Biochemist: The target is universal stress protein YxiE-like isoform X1, from Lineus longissimus.

Target sequence: MDDNVLTDVRDPVAVPGQRPVLKANRVTQTMGDRRLVLVAVDSSAQAERAFQFYIDNLHRPENDILFYHVAEKPNLPTVSLKDPMSFPADDWHKELTKRNEDVNALEGKYEILRTSKQMKGEFLTVYEDRSNPGEAIVSAAEGKNAAMIVVGTRGLGTLRRTILGSVSDYVVHHAKCTVIICPPGKTD

Starting binder: GELTEEEKEEERELAIKGLEFRLKILKLYKEEFKKKRKSPFSKGGIDEFVQEAIEEVKKRIEELKQ

Folding the sequences together gives this model.
Amino acid sequence: MDDNVLTDVRDPVAVPGQRPVLKANRVTQTMGDRRLVLVAVDSSAQAERAFQFYIDNLHRPENDILFYHVAEKPNLPTVSLKDPMSFPADDWHKELTKRNEDVNALEGKYEILRTSKQMKGEFLTVYEDRSNPGEAIVSAAEGKNAAMIVVGTRGLGTLRRTILGSVSDYVVHHAKCTVIICPPGKTD
Amino acid sequence: GELTEEEKEEERELAIKGLEFRLKILKLYKEEFKKKRKSPFSKGGIDEFVQEAIEEVKKRIEELKQ
Repeated sequence: MDDNVLTDVRDPVAVPGQRPVLKANRVTQTMGDRRLVLVAVDSSAQAERAFQFYIDNLHRPENDILFYHVAEKPNLPTVSLKDPMSFPADDWHKELTKRNEDVNALEGKYEILRTSKQMKGEFLTVYEDRSNPGEAIVSAAEGKNAAMIVVGTRGLGTLRRTILGSVSDYVVHHAKCTVIICPPGKTD
Repeated sequence: GELTEEEKEEERELAIKGLEFRLKILKLYKEEFKKKRKSPFSKGGIDEFVQEAIEEVKKRIEELKQ
């Protein structure tokens, strides 16, 4: 599908003064011009509005979307060393099932939206210590050579002294690429 | 300890059996959650997190078998 962009090079009849528009090297440049947009996502309305803003105002056909979800590590019960045959299998299964359902639901929401807009992309979840979600986002963007990071804010509709949440604040100060921060909606 | 060498070896063998049981359960969970992925092409599914736990258990078993 994406390999079919502008492959027609038959138009340049030698007409004086006409700019060449459909050259083969432009097709090659188009194929080499893919850009990665990292969209930080979670279950919040702020993340969803940030992506919707990107769709409406910033998206271009050559952009590949990476939905990047930083999840807390599963809260698993400790394992007893006093009874080596003891393993809290049911508690582990319940927590893993809950986490799987949460991630699948989040992925489904964004993938439906992405495919409905015919965007290319993928969804990635990482499991990190809660203290560093901004760090994970910046590291991923740098390691994958992202051209842009899209992130929402949080807590702006309630008498907060700062406009940015800790995650978006960290991303703005440490990212080496363009950062788009979508403020909260009017109802926030 | 106060345990004989034979008693220490029995505790080690029991611990290894316990870890092998955990490994069997974790492998079943990995396969279950791999099948429950929303997309086979997404990354970071809970099955990949379970794989990390599997590797930790394997390392512990190897340590005890020295």

Structural biologist: Every structure and binding effect here is computed rather than measured.

Biochemist: Is K17→M + Y29→F in the binder tolerated without loss of affinity?

Structural biologist: Yes, and predicted affinity even improves, making this the current lead. In the binder's first helix, position 29 gives up a hydrogen bond to the backbone of target A89, keeps touching A89 and H93, and adds W92 and L96. A nonpolar ring plausibly suits that largely hydrophobic patch. Position 17 only grazes target M85 either way, though its contribution can't be separated.

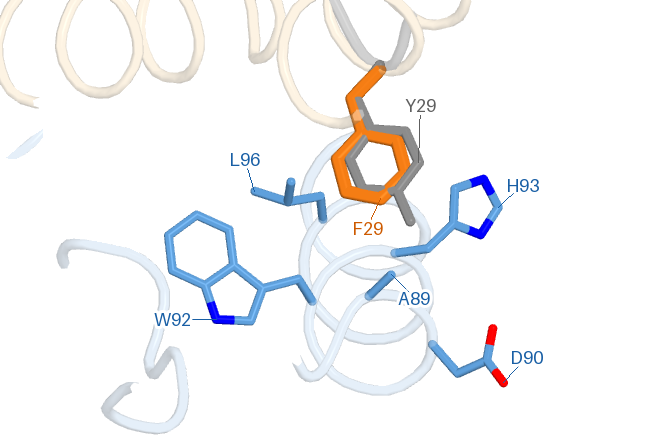
Y29→F is shown beside target A89, W92, H93 and L96, with the old side chain gray, the new one orange and target residues blue. Only one of the repeated predictions is pictured each time, with dashes for its possible hydrogen bonds; the text follows the consensus of the predictions, so the two can differ.

Biochemist: Would F49→W + A53→Q outcompete the current lead?

Structural biologist: Plausibly not; they are predicted to be evenly matched. In the second helix, W49 keeps phenylalanine's contacts with target P74, L76, L96 and Y127 but loses K73, so the site seems to accept a larger ring. Position 53 makes no lasting contact before or after.

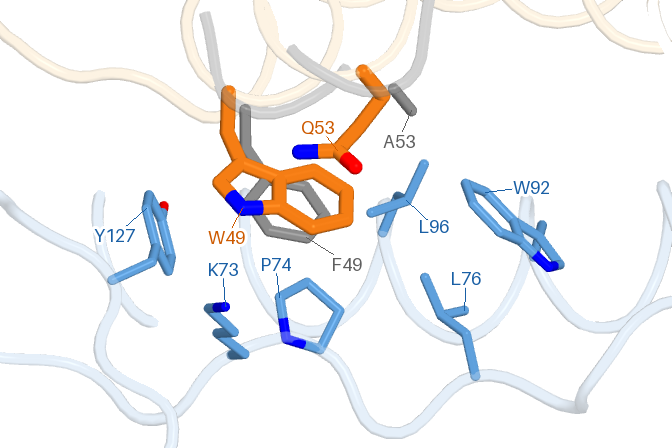
F49→W and A53→Q appear with target K73, P74, L76, W92, L96 and Y127.

Biochemist: After K36→R + F49→L, how well does this binder bind?

Structural biologist: Less well than the current lead, by prediction. R36 preserves a backbone hydrogen bond to target N104. L49 retains target P74 and Y127 but loses K73, L76 and L96, suggesting leucine is too small to span this site.

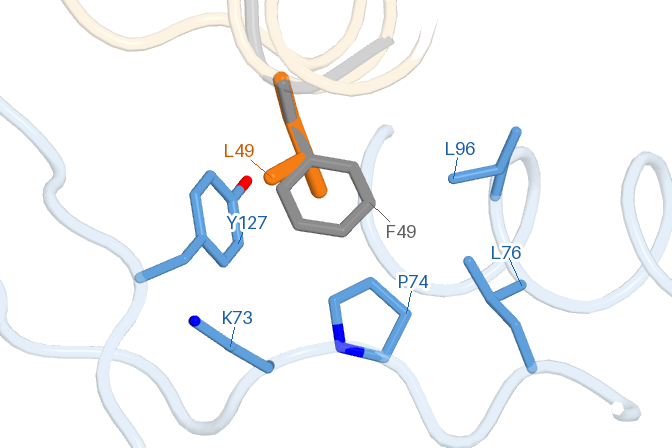
F49→L appears with target K73, P74, L76, L96 and Y127.

Biochemist: Should E32→G + I46→M be avoided?

Structural biologist: Not necessarily; the pair is predicted to be neutral. Methionine in the second helix meets the same target residues as isoleucine: L96, R99, N100 and Y127. Glycine in the first helix gives up glutamate's hydrogen bond to target H93, which may therefore be dispensable.

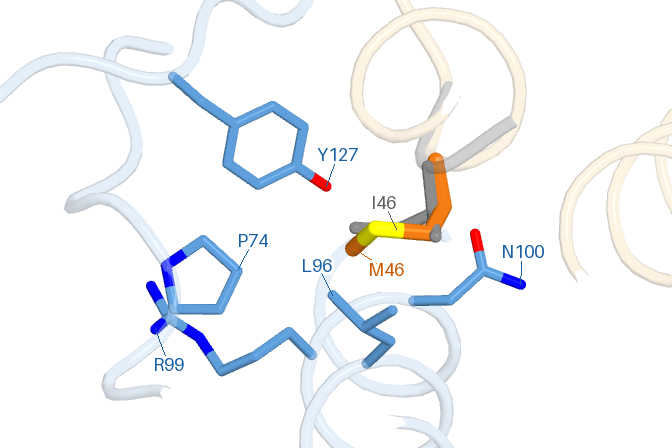
I46→M appears with target L96, R99, N100 and Y127.

Biochemist: I need a binder at least as good as the current lead. Does R22→N + F29→M clear that bar?

Structural biologist: No, its predicted binding falls short. The shorter N22 still touches target F87 but not V79, and M29 loses target L96. Either loss of nonpolar contact could be responsible.

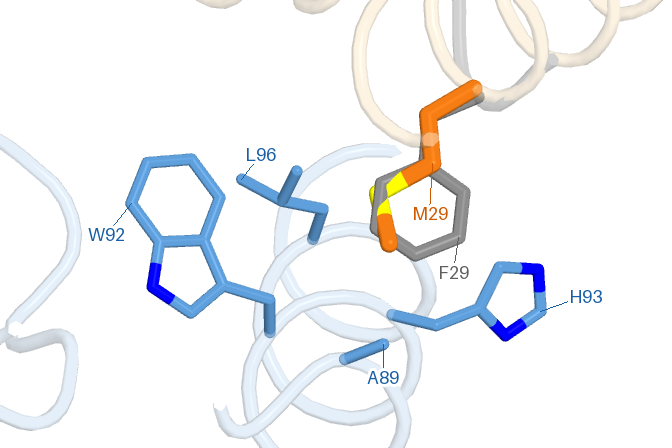
F29→M appears with target A89, W92, H93 and L96.

Biochemist: Can the binder take A15→G + G45→R and keep its affinity?

Structural biologist: No, predicted affinity drops. Loop position 45 goes from skimming target Y127 to hydrogen bonding with N100 and N104, touching V103 and forming a salt bridge with E107. Position 15 stays marginal to target P84. Those contacts don't explain the drop; perhaps glycine destabilizes the first helix, or the loop needs its own glycine to turn.

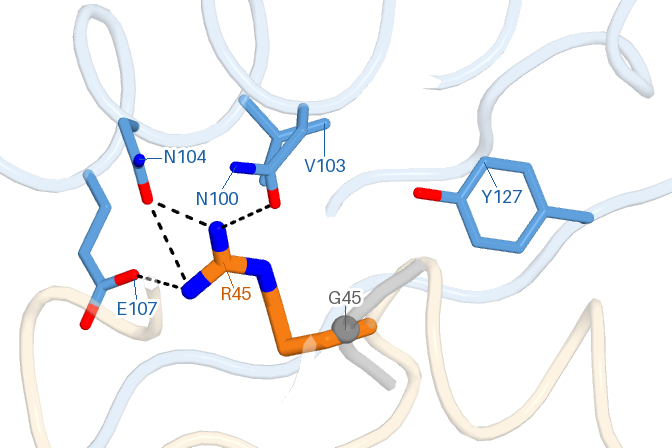
G45→R appears with target N100, V103, N104, E107 and Y127.

Biochemist: Would A15→L + I25→K beat the current lead for the target?

Structural biologist: No, it would be expected to lose. Position 15 trades a glancing contact with target P84 for a firmer one with L81. K25 lies against target F87, as isoleucine does, but puts a charge near a hydrophobic surface. That may be the cost, though leucine could contribute.

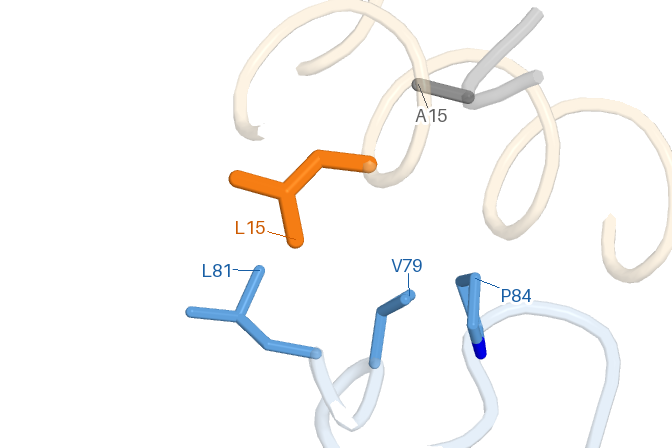
A15→L appears with target V79, L81 and P84.

Biochemist: How well does the binder bind after F21→H + L26→A?

Structural biologist: Probably less well, the predictions say. Both sit in the first helix. Histidine only brushes target F87, where phenylalanine rests against it, and alanine loses leucine's contact with target W92. Less hydrophobic coverage is a plausible cause.

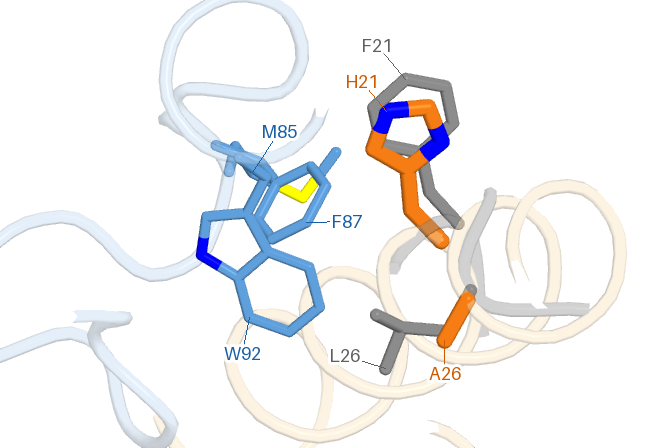
F21→H and L26→A appear with target M85, F87 and W92.

Biochemist: Is F33→L + S39→K something to avoid?

Structural biologist: Yes, predicted binding drops sharply. In the current lead, F33 in the first helix covers target L96, T97 and N100, while loop residue S39 hardly reaches target E107. Losing the ring is a reasonable suspect, but the variant has no reliable modelled placement, so its contacts can't be read.

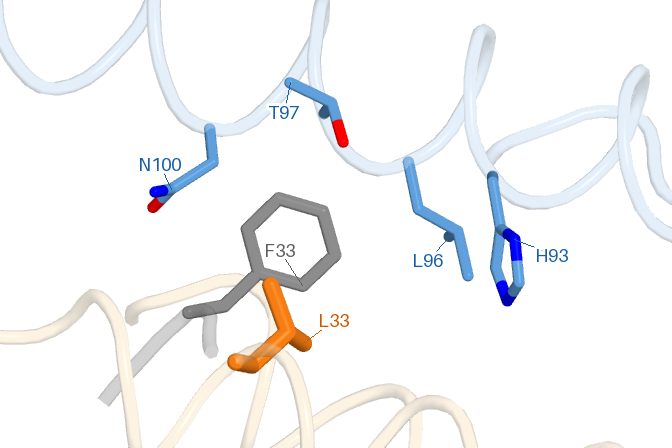
F33→L appears with target H93, L96, T97 and N100.

Biochemist: Is L14→F + F33→Y at least as good as the current lead?

Structural biologist: Yes, it matches it in predicted binding, without displacing it. Y33 keeps the ring's contacts and adds hydrogen bonds to target T97 and the backbone of H93. Position 14, previously without a lasting contact, meets target P84. An aromatic at 33 seems to suffice, with the additions bringing no net gain.

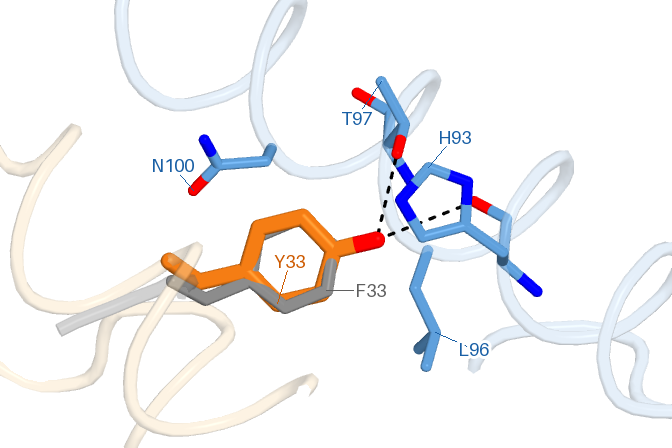
F33→Y appears with target H93, L96, T97 and N100.

Biochemist: Is F29→Y + I46→T tolerated?

Structural biologist: No, a great deal of predicted affinity is lost. Y29 regains its hydrogen bond to the backbone of target A89 but leaves L96. T46 hydrogen bonds to target N100 and keeps L96, yet loses R99 and Y127. Polar bonds seem a poor trade for nonpolar contact here, although the blame can't be divided.

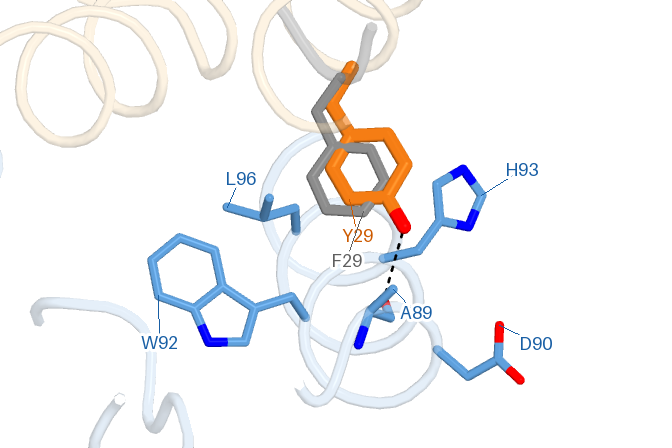
F29→Y appears with target A89, W92, H93 and L96.

Biochemist: Would F29→W + K36→Y outcompete the current lead?

Structural biologist: No, it is predicted to lose by a wide margin. W29 keeps phenylalanine's contacts and adds target F87. Y36 loses the backbone hydrogen bond to target N104, only skimming it and N100. The bulky rings may shift the fit, since binder I46 also leaves target R99, and binder V50 leaves L96.

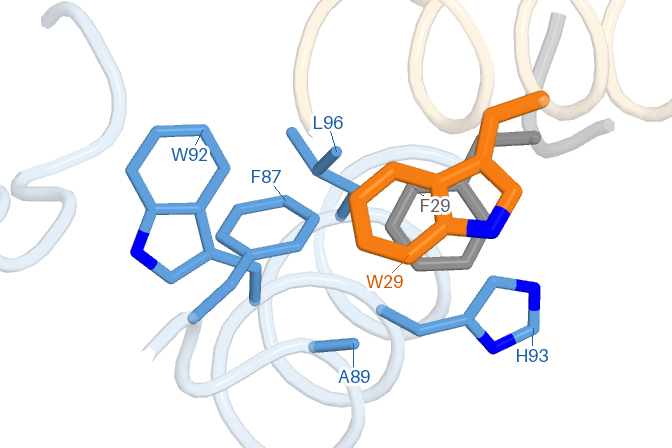
F29→W appears with target F87, A89, W92, H93 and L96.

Biochemist: What becomes of binding after R22→L + F29→E?

Structural biologist: It is predicted to weaken. Leucine preserves arginine's contacts with target V79 and F87. E29 hydrogen bonds to target H93, which binder E32 now releases, but abandons A89, W92 and L96. A carboxylate probably suits that patch poorly.

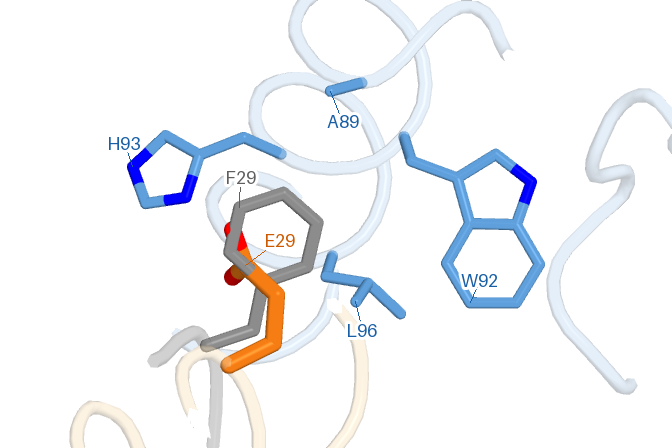
F29→E appears with target A89, W92, H93 and L96.

Biochemist: Should K38→A + A53→Q be avoided?

Structural biologist: No, the pair boosts predicted binding and becomes the current lead. Loop position 38 still touches target N104 and now adds a backbone hydrogen bond to it, perhaps because the smaller residue lets the loop settle closer. Q53 reaches target W92, where alanine makes no lasting contact. Since A53→Q is neutral alongside F49→W, neither substitution can take sole credit.

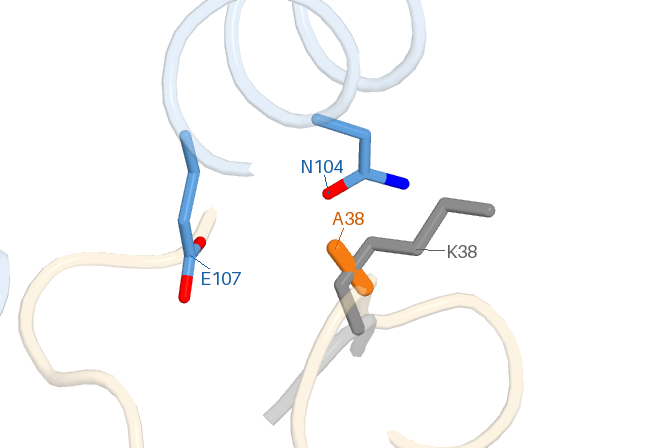
K38→A appears with target N104 and E107.

Biochemist: Does F21→H + F49→W hold its own against the current lead?

Structural biologist: Yes, predicted binding is about equal, so the current lead stays. Position 21 now lies against target M85 with either ring. W49 trades target K73 for W92, while binder Q53 loses W92. Histidine's tolerance here hints that L26→A is the costlier half of F21→H + L26→A, though the background differs.

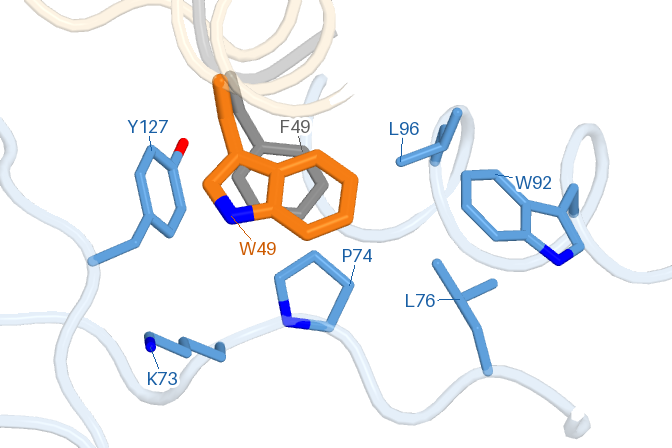
F49→W appears with target K73, P74, L76, W92, L96 and Y127.

Biochemist: Does affinity survive A15→L + E32→L?

Structural biologist: No, predicted affinity falls steeply. Position 15 goes from grazing target L81 to resting on V79, and L32 loses the hydrogen bond to target H93. Glycine loses that bond too without a net penalty, so this alone seems insufficient. L15 may displace the first helix: binder L19 moves from target L81 to V79, I25 leaves target A89, and F33 leaves target H93.

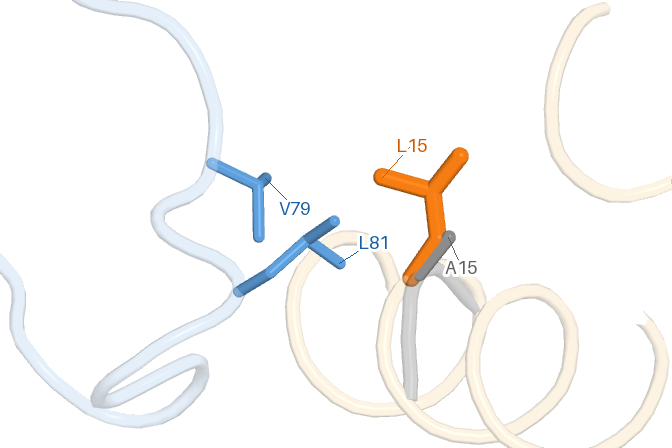
A15→L appears with target V79 and L81, with the old binder laid onto the new pose.

Biochemist: Which design is best overall?

Structural biologist: The one carrying K17→M + Y29→F + K38→A + A53→Q. It is predicted to bind better than the starting design, with a confidently modelled interface.

Final binder: GELTEEEKEEERELAIMGLEFRLKILKLFKEEFKKKRASPFSKGGIDEFVQEQIEEVKKRIEELKQ

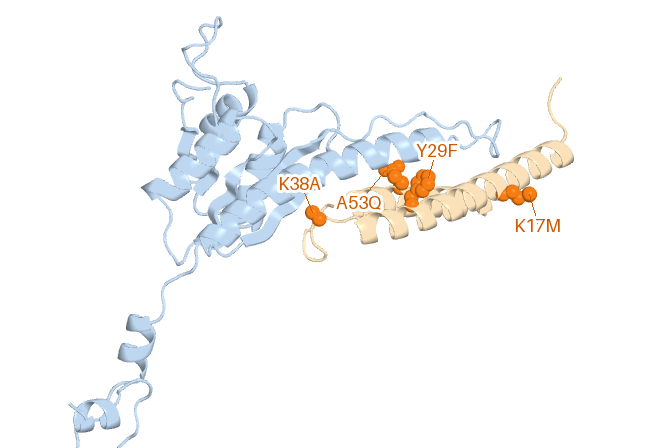
The whole final complex is shown with the target pale blue, the binder pale orange and side chains that differ from the start as orange spheres.

Biochemist: What does this target want from a binder?

Structural biologist: The predictions favor hydrophobic coverage of the target helix around W92, H93 and L96, and of the neighboring loop. In the binder, that means phenylalanine at 29, phenylalanine or tyrosine at 33, isoleucine or methionine at 46, and phenylalanine or tryptophan at 49. They also favor keeping I25 and L26 against target F87 and W92, and a long side chain at 22 to reach target V79.

Backbone hydrogen bonds secure the binder's loop region: K36 and A38 to target N104, K43 to target F123 and T125, and G44 to target Y127. Alanine at 38 is favored together with glutamine at 53.

Because the substitutions come in pairs, the warnings are tentative. The predictions disfavor leucine in place of the rings at 33 or 49, threonine at 46, charge at 25 or 29, and replacing A15, G45 or K36. Extra hydrogen bonds or a salt bridge alone are no assurance of better predicted binding.